Substitutions in a nanobody against a LysM domain protein

The target is the LysM peptidoglycan-binding domain-containing protein from Tissierellia bacterium.

Target sequence: MKKKRYRITNKIRFYTFLTLTLIIGGIFTSTLLSTARAYSDPVDIPYEEVIVAEGDTLWYIAVEFTPQSYDVREMIYNIRQLNHLETVSIYPGDKIKVPIIDGKK

Starting nanobody, numbered sequentially like the target: QVQLVESGGGLVQAEGSLRLSCLVSGDIPSIYPMGWYRQAPGKQREFVARIRSNGRTEYADSVRGRFTISKDNSKKTLYLQMGSLQPEDTAVYYCRLISRYSYWGQGTQVTVSS

Predicted structure:
Amino acid sequence: MKKKRYRITNKIRFYTFLTLTLIIGGIFTSTLLSTARAYSDPVDIPYEEVIVAEGDTLWYIAVEFTPQSYDVREMIYNIRQLNHLETVSIYPGDKIKVPIIDGKK
Amino acid sequence: QVQLVESGGGLVQAEGSLRLSCLVSGDIPSIYPMGWYRQAPGKQREFVARIRSNGRTEYADSVRGRFTISKDNSKKTLYLQMGSLQPEDTAVYYCRLISRYSYWGQGTQVTVSS
């Protein structure tokens, strides 16, 4: 068969396409895993412990320890993630990890 | 703008005492939660003691019974009375106030020698 060499046989084109697809898929999967881990992993930020007192709620603690320039709902989310809270229930004597947030700049 | 100025640090022998002061200056109409934090070389900054907005005091386990936090609202001053000092208490001590932003002082060095 007297055809140009760059017209690759079906097997060579197939394997080339297959390997590129696997490489691209692997890169995409690795990127997704990296972003998923970063998204689901706890933020590596400094925190402090707050001792739950009688009458405290998660909301009250979040409001108290959040600078007014920062979103309290984001603080509540961060507290829940850092303490692995499935609910918002807290009890007097509990130690709660609260992120140290400095506010906007 | 709000500024926090720590004072009272220094060199002290083990089992000695120091009293830290933190003067709050600026246009802050009320005192929100205030506390003391410390950072030893090569370590993360850690909580030491705080006064909650309701006036309750809280202490890290490592200092409970040895340190006493207090404030004088008329003088706009937060205090930390440190007793039974140990070499492990050696750090830079920072005052913190939470209001519009989280404000920190410049820190005062406490060094405890054996």

All structures and binding outcomes here are computed predictions, not measurements.

1. Nanobody Pro33 in CDR1 rests against target Glu64, and the backbone of Arg100 in CDR3 hydrogen-bonds to target Gln68 and Ser69. Does changing proline 33 to serine and arginine 100 to tryptophan improve or worsen binding? Prediction: It worsens it greatly, so the starting design stays. No reliable bound structure emerges, leaving no contacts to show which substitution is responsible.

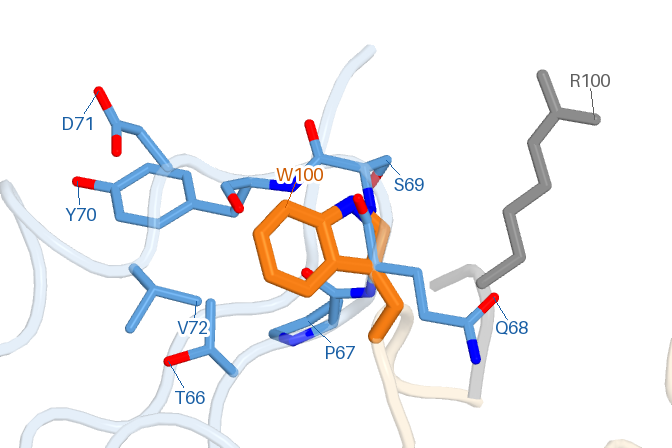
Arginine 100 (gray) to tryptophan (orange), overlaid on the earlier pose near target Gln68 and Ser69 (blue). These views use one predicted model apiece and draw its polar contacts as dashes; some don't hold up in repeat predictions, and the text doesn't count them.

2. In CDR2, Glu58 lies against target Ile51, which Tyr59 only grazes. What happens to binding with glutamate 58 to glutamine and tyrosine 59 to tryptophan? Prediction: It improves, and both substitutions are carried forward. Gln58 keeps the packing and adds a hydrogen bond to the Ile51 backbone, while Trp59 stays peripheral. Contacts with target Ile101 and Gly103 lapse. Glutamine's amide can donate a hydrogen bond where glutamate cannot, which may explain the gain, though neither substitution is tested alone.

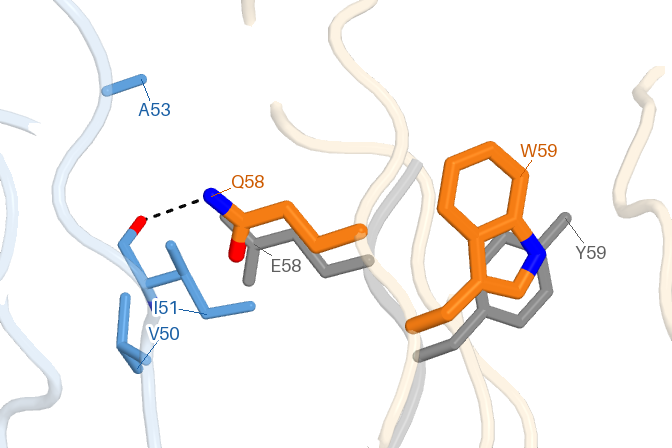
Glutamate 58 to glutamine and tyrosine 59 to tryptophan, near target Val50, Ile51 and Ala53.

3. Arg50 in CDR2 forms a salt bridge with target Glu48, bonds to the Glu49 backbone and touches Phe65. Nanobody Arg56 touches target Ala53. Will a variant with arginine 50 to lysine and arginine 56 to tyrosine bind worse than the best design so far? Prediction: Yes, far worse. Lys50 keeps the polar contacts and Tyr56 still meets Ala53, but the nanobody shifts and position 50 loses Phe65. Charge alone may not replace arginine's broad, flat tip.

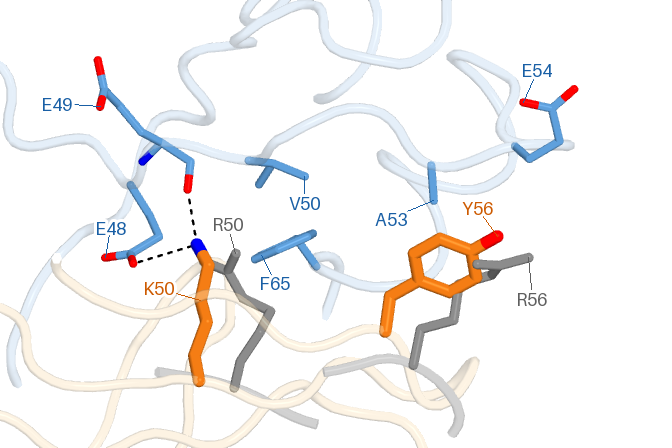
Arginine 50 to lysine and arginine 56 to tyrosine, near target Glu48, Ala53 and Phe65.

4. Tyr32 in CDR1 hydrogen-bonds to target Gln68, and Tyr101 in CDR3 lies against target Ser69, Lys104 and Lys105. Which binds more tightly, the best design so far or a variant with tyrosine 32 to phenylalanine and tyrosine 101 to tryptophan? Prediction: The best design so far, by a wide margin. Phe32 lacks the bonding hydroxyl, and Trp101 retains only Lys104. Nanobody Ser99 and Arg100 also lose backbone bonds, suggesting that the larger ring may unsettle CDR3.

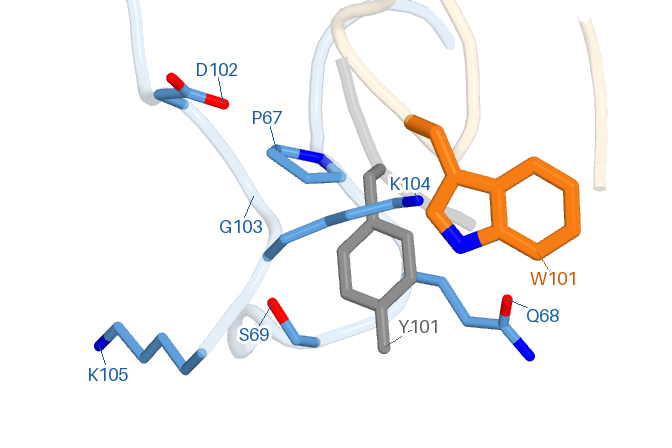
Tyrosine 101 to tryptophan, near target Ser69, Lys104 and Lys105.

5. Nanobody Arg50 pairs with target Glu48, while Tyr101 sits against target Lys104 and Lys105. Does changing arginine 50 to phenylalanine and tyrosine 101 to glutamate help or hurt binding? Prediction: It hurts badly, and the complex cannot be modelled with confidence. Phenylalanine cannot form the salt bridge, and a negative charge near the lysines apparently does not compensate.

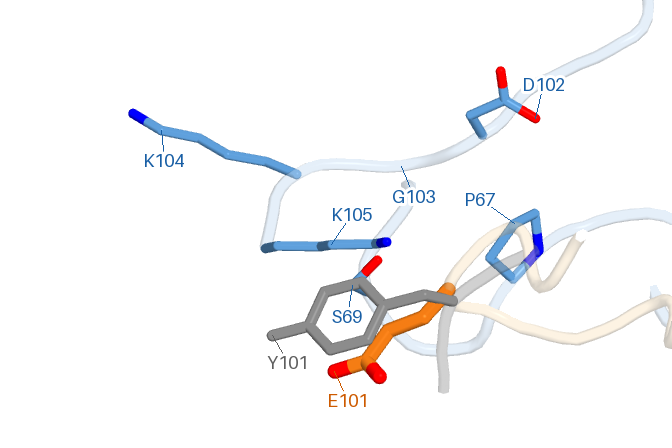
Tyrosine 101 to glutamate, overlaid on the earlier pose near target Ser69, Lys104 and Lys105.

6. Nanobody Gln58 bonds to the backbone of target Ile51, and Ser99 in CDR3 pairs backbone to backbone with target Gln68. What happens with glutamine 58 to glutamate and serine 99 to glycine? Prediction: Binding gets weaker. Both new residues merely brush the target, and neighbouring Ile98 loses target Pro67. The missing amide and a more flexible CDR3 could each contribute.

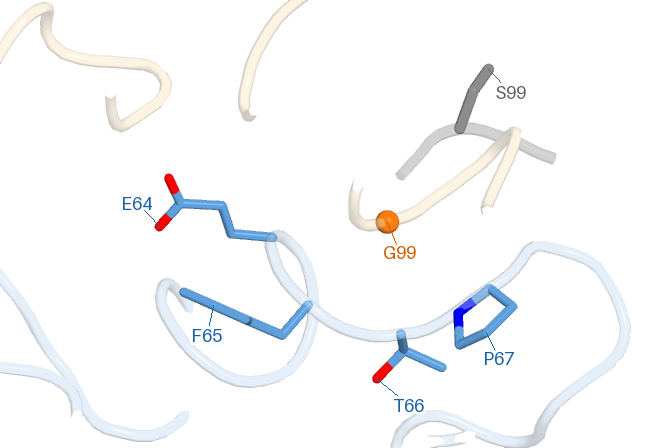
Serine 99 to glycine, with the earlier nanobody overlaid on the new pose near target Phe65 and Pro67.

7. Nanobody Pro33 touches target Glu64, and Arg56 touches target Ala53. Is a variant with proline 33 to serine and arginine 56 to isoleucine going to bind worse? Prediction: Yes, much worse, with no dependable binding pose. Ser33 also appears in variant 1, hinting that proline's rigid ring helps shape CDR1, but each case includes another substitution.

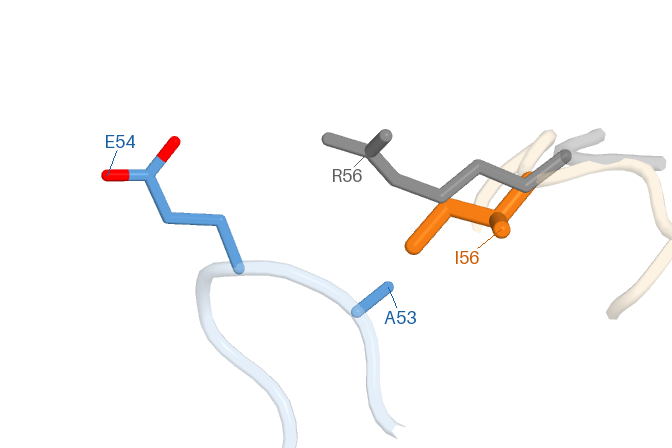
Arginine 56 to isoleucine, near target Ala53 and Glu54.

8. Nanobody Arg56 meets target Ala53, while the Arg100 backbone holds target Gln68 and Ser69. Compare arginine 56 to lysine plus arginine 100 to proline with the best design so far: which binds more tightly? Prediction: The best design so far, by a long way. The variant's placement is uncertain. Proline has no backbone NH and restricts the chain's shape, so it plausibly disrupts the backbone pairing.

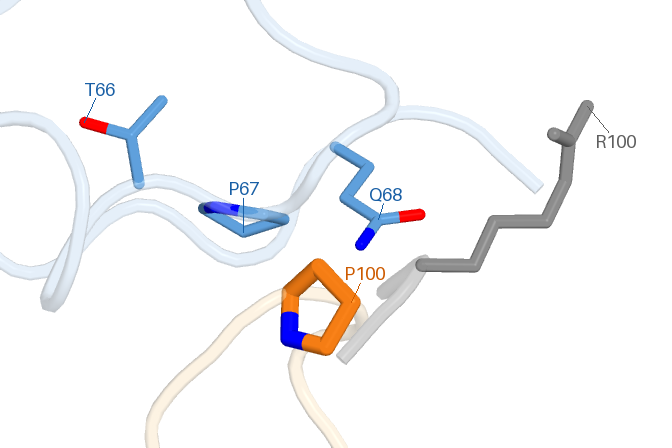
Arginine 100 to proline, overlaid on the earlier pose near target Thr66, Pro67 and Gln68.

9. Nanobody Arg50 spans target Glu48, Glu49 and Phe65, and Tyr101 covers target Ser69, Lys104 and Lys105. Does changing arginine 50 to glutamine and tyrosine 101 to glycine strengthen or weaken binding? Prediction: It weakens it sharply, and no convincing complex forms. Removing both a positive charge and an aromatic surface probably takes support from separate parts of the interface.

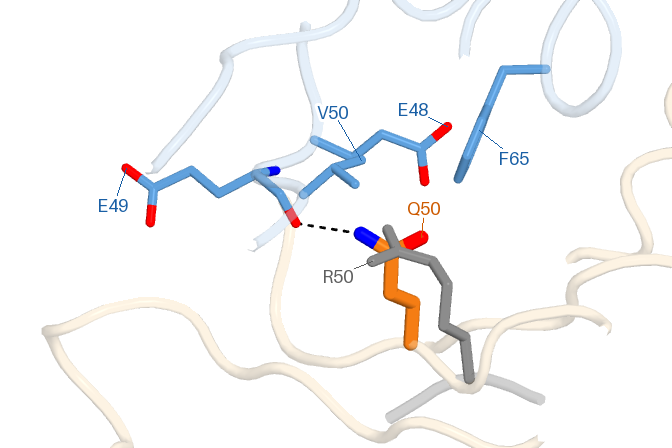
Arginine 50 to glutamine, near target Glu48, Glu49 and Phe65.

10. Arg96 in CDR3 also forms a salt bridge with target Glu48, and Tyr101 leans on the target's terminal lysines. What follows from arginine 96 to lysine and tyrosine 101 to aspartate? Prediction: Binding gets much weaker. The modelled pose is too uncertain to interpret, but lysine may reach Glu48 less well, and aspartate offers little of tyrosine's packing surface.

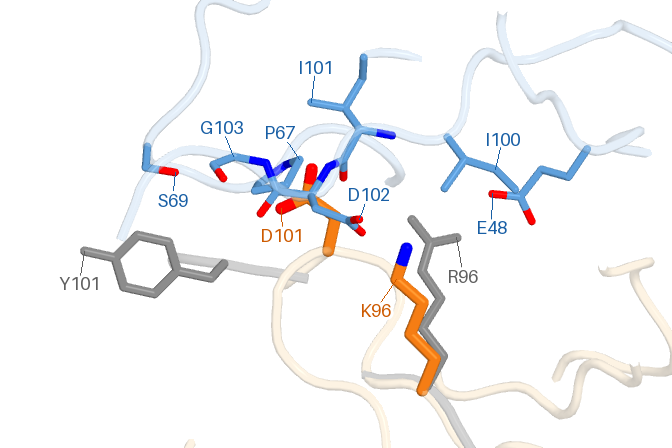
Arginine 96 to lysine and tyrosine 101 to aspartate, overlaid on the earlier pose near target Glu48 and Ser69.

11. The backbone of nanobody Ser99 bonds to target Gln68, and Ser102 in CDR3 holds target Asp102 through both backbone and side chain. Will serine 99 to proline with serine 102 to alanine make binding worse? Prediction: Yes, far worse. Pro99 touches target Phe65 and Pro67 but loses the Gln68 bond, while Ala102 only skims target Gly103. The new nonpolar contact seems a poor trade for the hydrogen bonds.

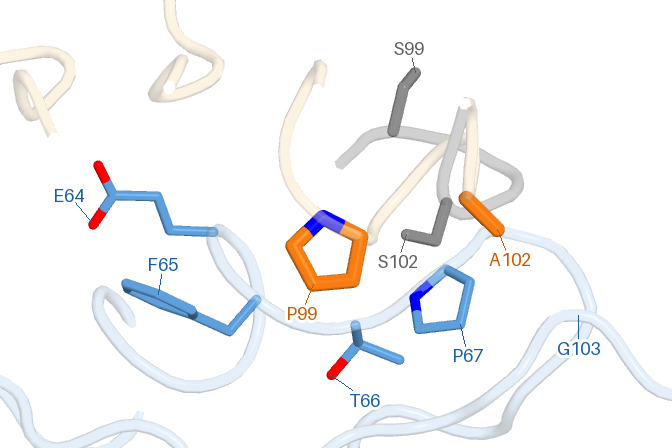
Serine 99 to proline and serine 102 to alanine, with the earlier nanobody overlaid on the new pose near target Phe65, Pro67 and Gly103.

12. Nanobody Tyr32 bonds to target Gln68, and Ser53 in CDR2 bonds to Glu64 on a target helix. Which binds more tightly, the best design so far or a variant with tyrosine 32 to serine and serine 53 to glutamine? Prediction: The variant, and both substitutions are carried forward. Ser32 makes no lasting contact. Gln53 gives up serine's side-chain bond to Glu64 but keeps the backbone bond and packing, and it now touches and hydrogen-bonds to target Tyr60. Contacts with target Ile101 and Gly103 return, and nanobody Arg50 gains target Val50. Glutamine's longer reach probably helps, though Ser32 may contribute.

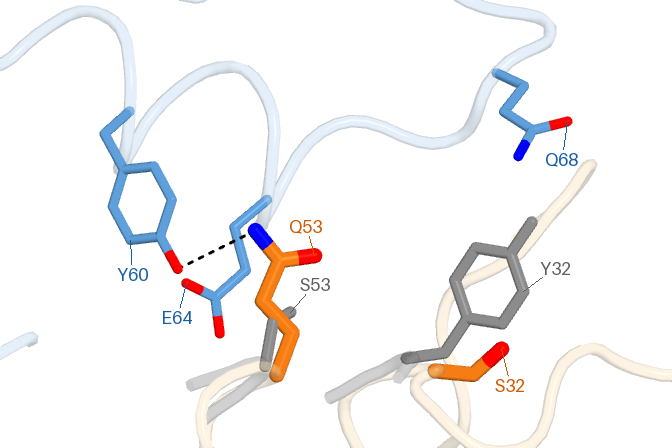
Tyrosine 32 to serine and serine 53 to glutamine, near target Tyr60, Glu64 and Gln68.

13. Ile98 in CDR3 nestles against target Phe65 and Pro67, and the Arg100 backbone bonds to target Gln68 and Ser69. Does changing isoleucine 98 to phenylalanine and arginine 100 to tyrosine improve or worsen binding? Prediction: It worsens it greatly. Phe98 keeps Phe65 but trades Pro67 for target Glu48, and Tyr100 touches Gln68 without the backbone bonds. Framework Asp61 loses its salt bridge to target Lys95. The rings may push CDR3 out of alignment.

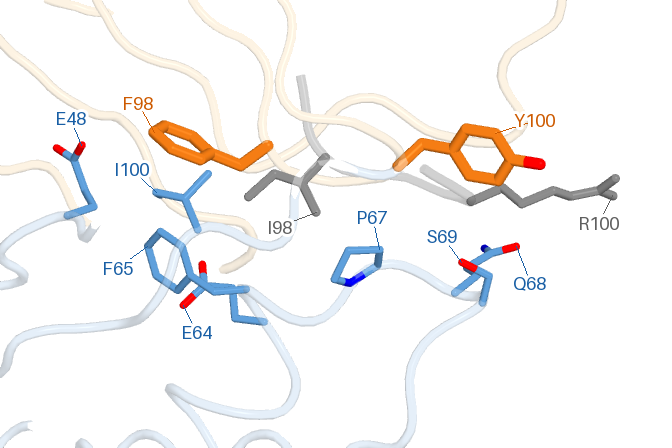
Isoleucine 98 to phenylalanine and arginine 100 to tyrosine, near target Glu48, Phe65, Pro67 and Gln68.

14. Nanobody Gln53 engages target Tyr60 and Glu64, while Ile98 covers target Phe65 and Pro67. What happens to binding with glutamine 53 to lysine and isoleucine 98 to asparagine? Prediction: It falls steeply. Lys53 keeps Glu64, without a salt bridge, and loses Tyr60. Asn98 bonds to the Phe65 backbone but loses the packing, suggesting that a polar side chain suits this hydrophobic patch poorly. Either loss could matter.

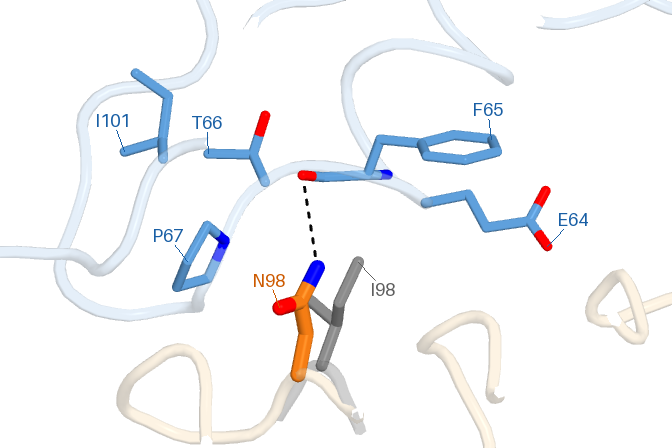
Isoleucine 98 to asparagine, near target Phe65 and Pro67.

15. Nanobody Gln53 bonds to target Tyr60, and Ile98 sits on target Phe65 and Pro67. Will a variant with glutamine 53 to asparagine and isoleucine 98 to tryptophan bind worse? Prediction: Yes, much worse. Asn53 retains only its backbone bond to target Glu64. Trp98 exchanges Pro67 for target Glu48, and neighbouring Ser99 loses its bond to target Gln68. Asparagine is probably too short and tryptophan too bulky.

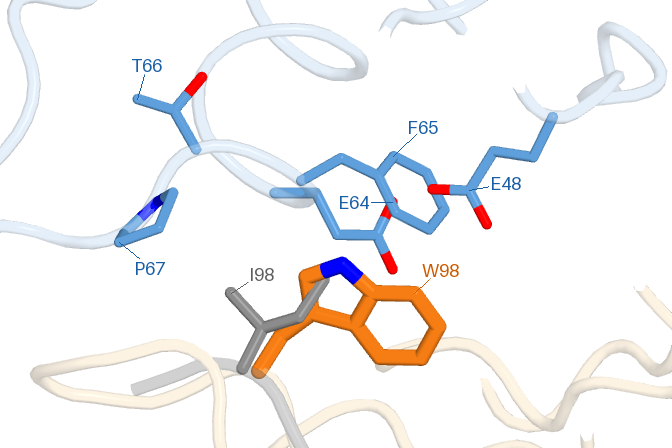
Isoleucine 98 to tryptophan, near target Glu48, Phe65 and Pro67.

16. Nanobody Tyr101 now touches target Ser69 and Gly103 through Lys105 and bonds to the Lys104 backbone. Nanobody Ser102 holds target Asp102. Which binds more tightly, a variant with tyrosine 101 to alanine and serine 102 to threonine or the best design so far? Prediction: The best design so far. Ala101 scarcely reaches the target, and Thr102 leaves Asp102 to bond with the backbone of target Ile101. The likely cost is a looser hold on the target's tail.

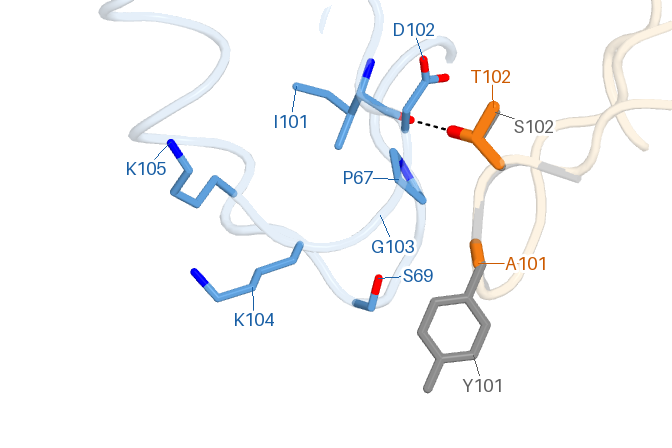
Tyrosine 101 to alanine and serine 102 to threonine, near target Ile101, Asp102 and Lys104.

17. Nanobody Ser99 and Ser102 pair with the backbones of target Gln68 and Asp102, respectively. Does changing serine 99 to threonine and serine 102 to threonine help or hurt binding? Prediction: It hurts. Those backbone bonds survive, but Thr102 loses the side-chain bond to Asp102 and bonds to target Ile101, which nanobody Arg96 releases. The same exchange occurs in variant 16, so the added methyl group may redirect the hydroxyl.

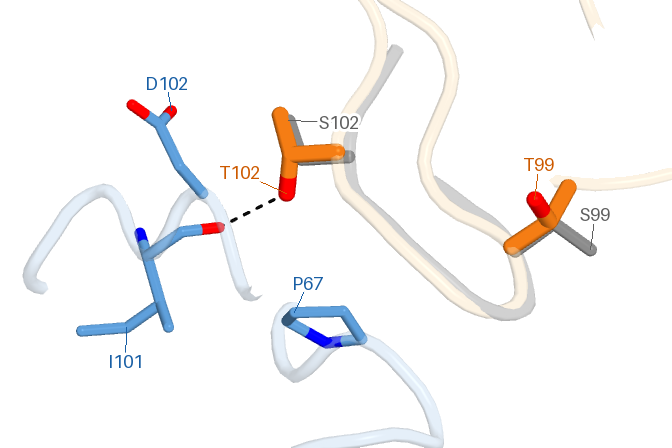
Serine 99 to threonine and serine 102 to threonine, near target Pro67, Ile101 and Asp102.

18. Nanobody Arg50 contacts target Glu48, Glu49, Val50 and Phe65, and Tyr101 lies along the target's tail. What happens with arginine 50 to lysine and tyrosine 101 to aspartate? Prediction: Binding gets far weaker, with no trustworthy pose to inspect. As variants 3 and 10 also suggest, the shapes of arginine and tyrosine may both matter, though their effects are not separated.

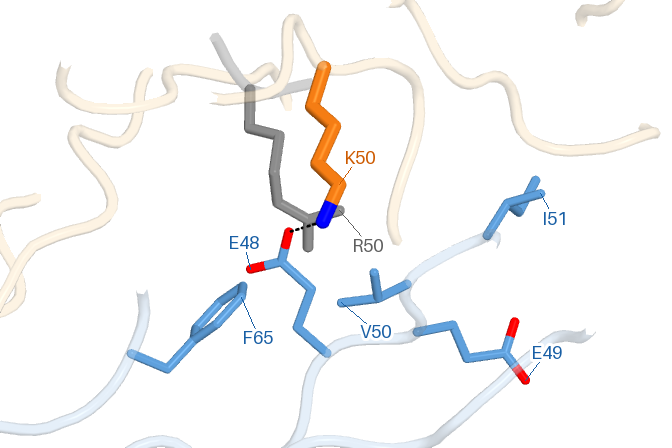
Arginine 50 to lysine, near target Glu48, Val50 and Phe65.

19. Nanobody Arg96 pairs with target Glu48 and bonds to the Ile101 backbone, while Arg100 bonds to target Gln68 and Ser69. Will arginine 96 to histidine with arginine 100 to proline make binding worse? Prediction: Yes, far worse, and the nanobody finds no well-defined position. Histidine, shorter and mostly neutral, probably forfeits the salt bridge, while proline may again disturb the backbone pairing.

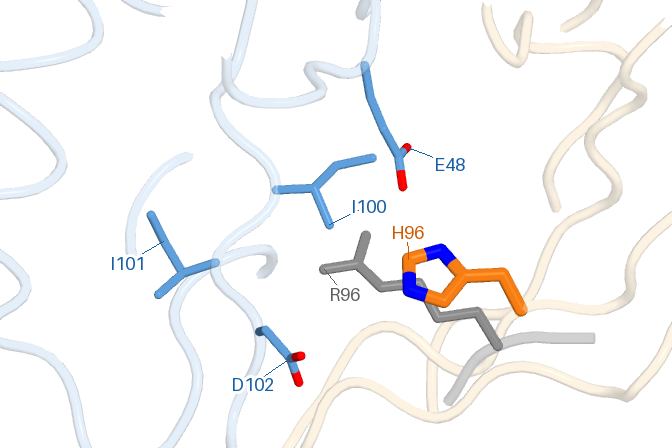
Arginine 96 to histidine, near target Glu48 and Ile101.

The best design overall is variant 12, which is predicted to bind better than the start. It carries tyrosine 32 to serine, serine 53 to glutamine, glutamate 58 to glutamine and tyrosine 59 to tryptophan.

Final sequence: QVQLVESGGGLVQAEGSLRLSCLVSGDIPSISPMGWYRQAPGKQREFVARIRQNGRTQWADSVRGRFTISKDNSKKTLYLQMGSLQPEDTAVYYCRLISRYSYWGQGTQVTVSS

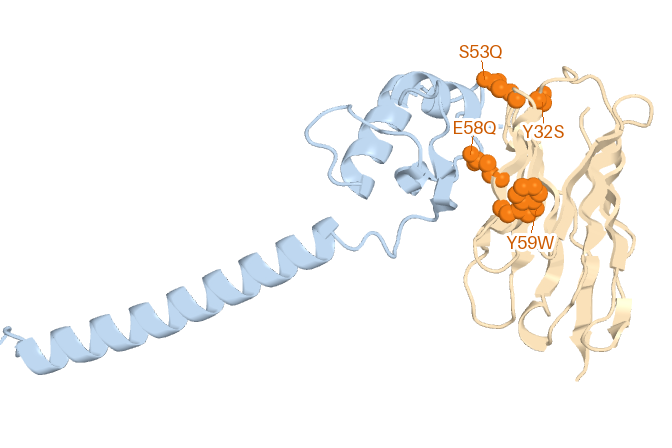
The final complex, with the target pale blue, the nanobody pale orange and the substituted side chains as orange spheres.

Because substitutions come in pairs, the preferences at single positions are inferences. The predictions favor arginines facing the target's acidic residues: nanobody Arg50 and Arg96 at target Glu48, and Arg52 at target Asp56 and Glu64. They also favor glutamines at nanobody positions 53 and 58, whose neutral amides reach target Tyr60 and the Ile51 backbone. Framework Tyr37, Asp61 and Trp104 add polar contacts but, like Arg52, are never varied.

In CDR3, the predictions favor a medium-sized hydrophobic residue at 98 against target Phe65 and Pro67, and a backbone at 99 and 100 that can pair with target Gln68 and Ser69. Tyrosine at 101 and a small serine at 102 complete the hold on the target's tail. They argue against replacing nanobody Pro33, exchanging Arg50 or Arg96 even for lysine, and putting proline, glycine or larger rings into this stretch of CDR3.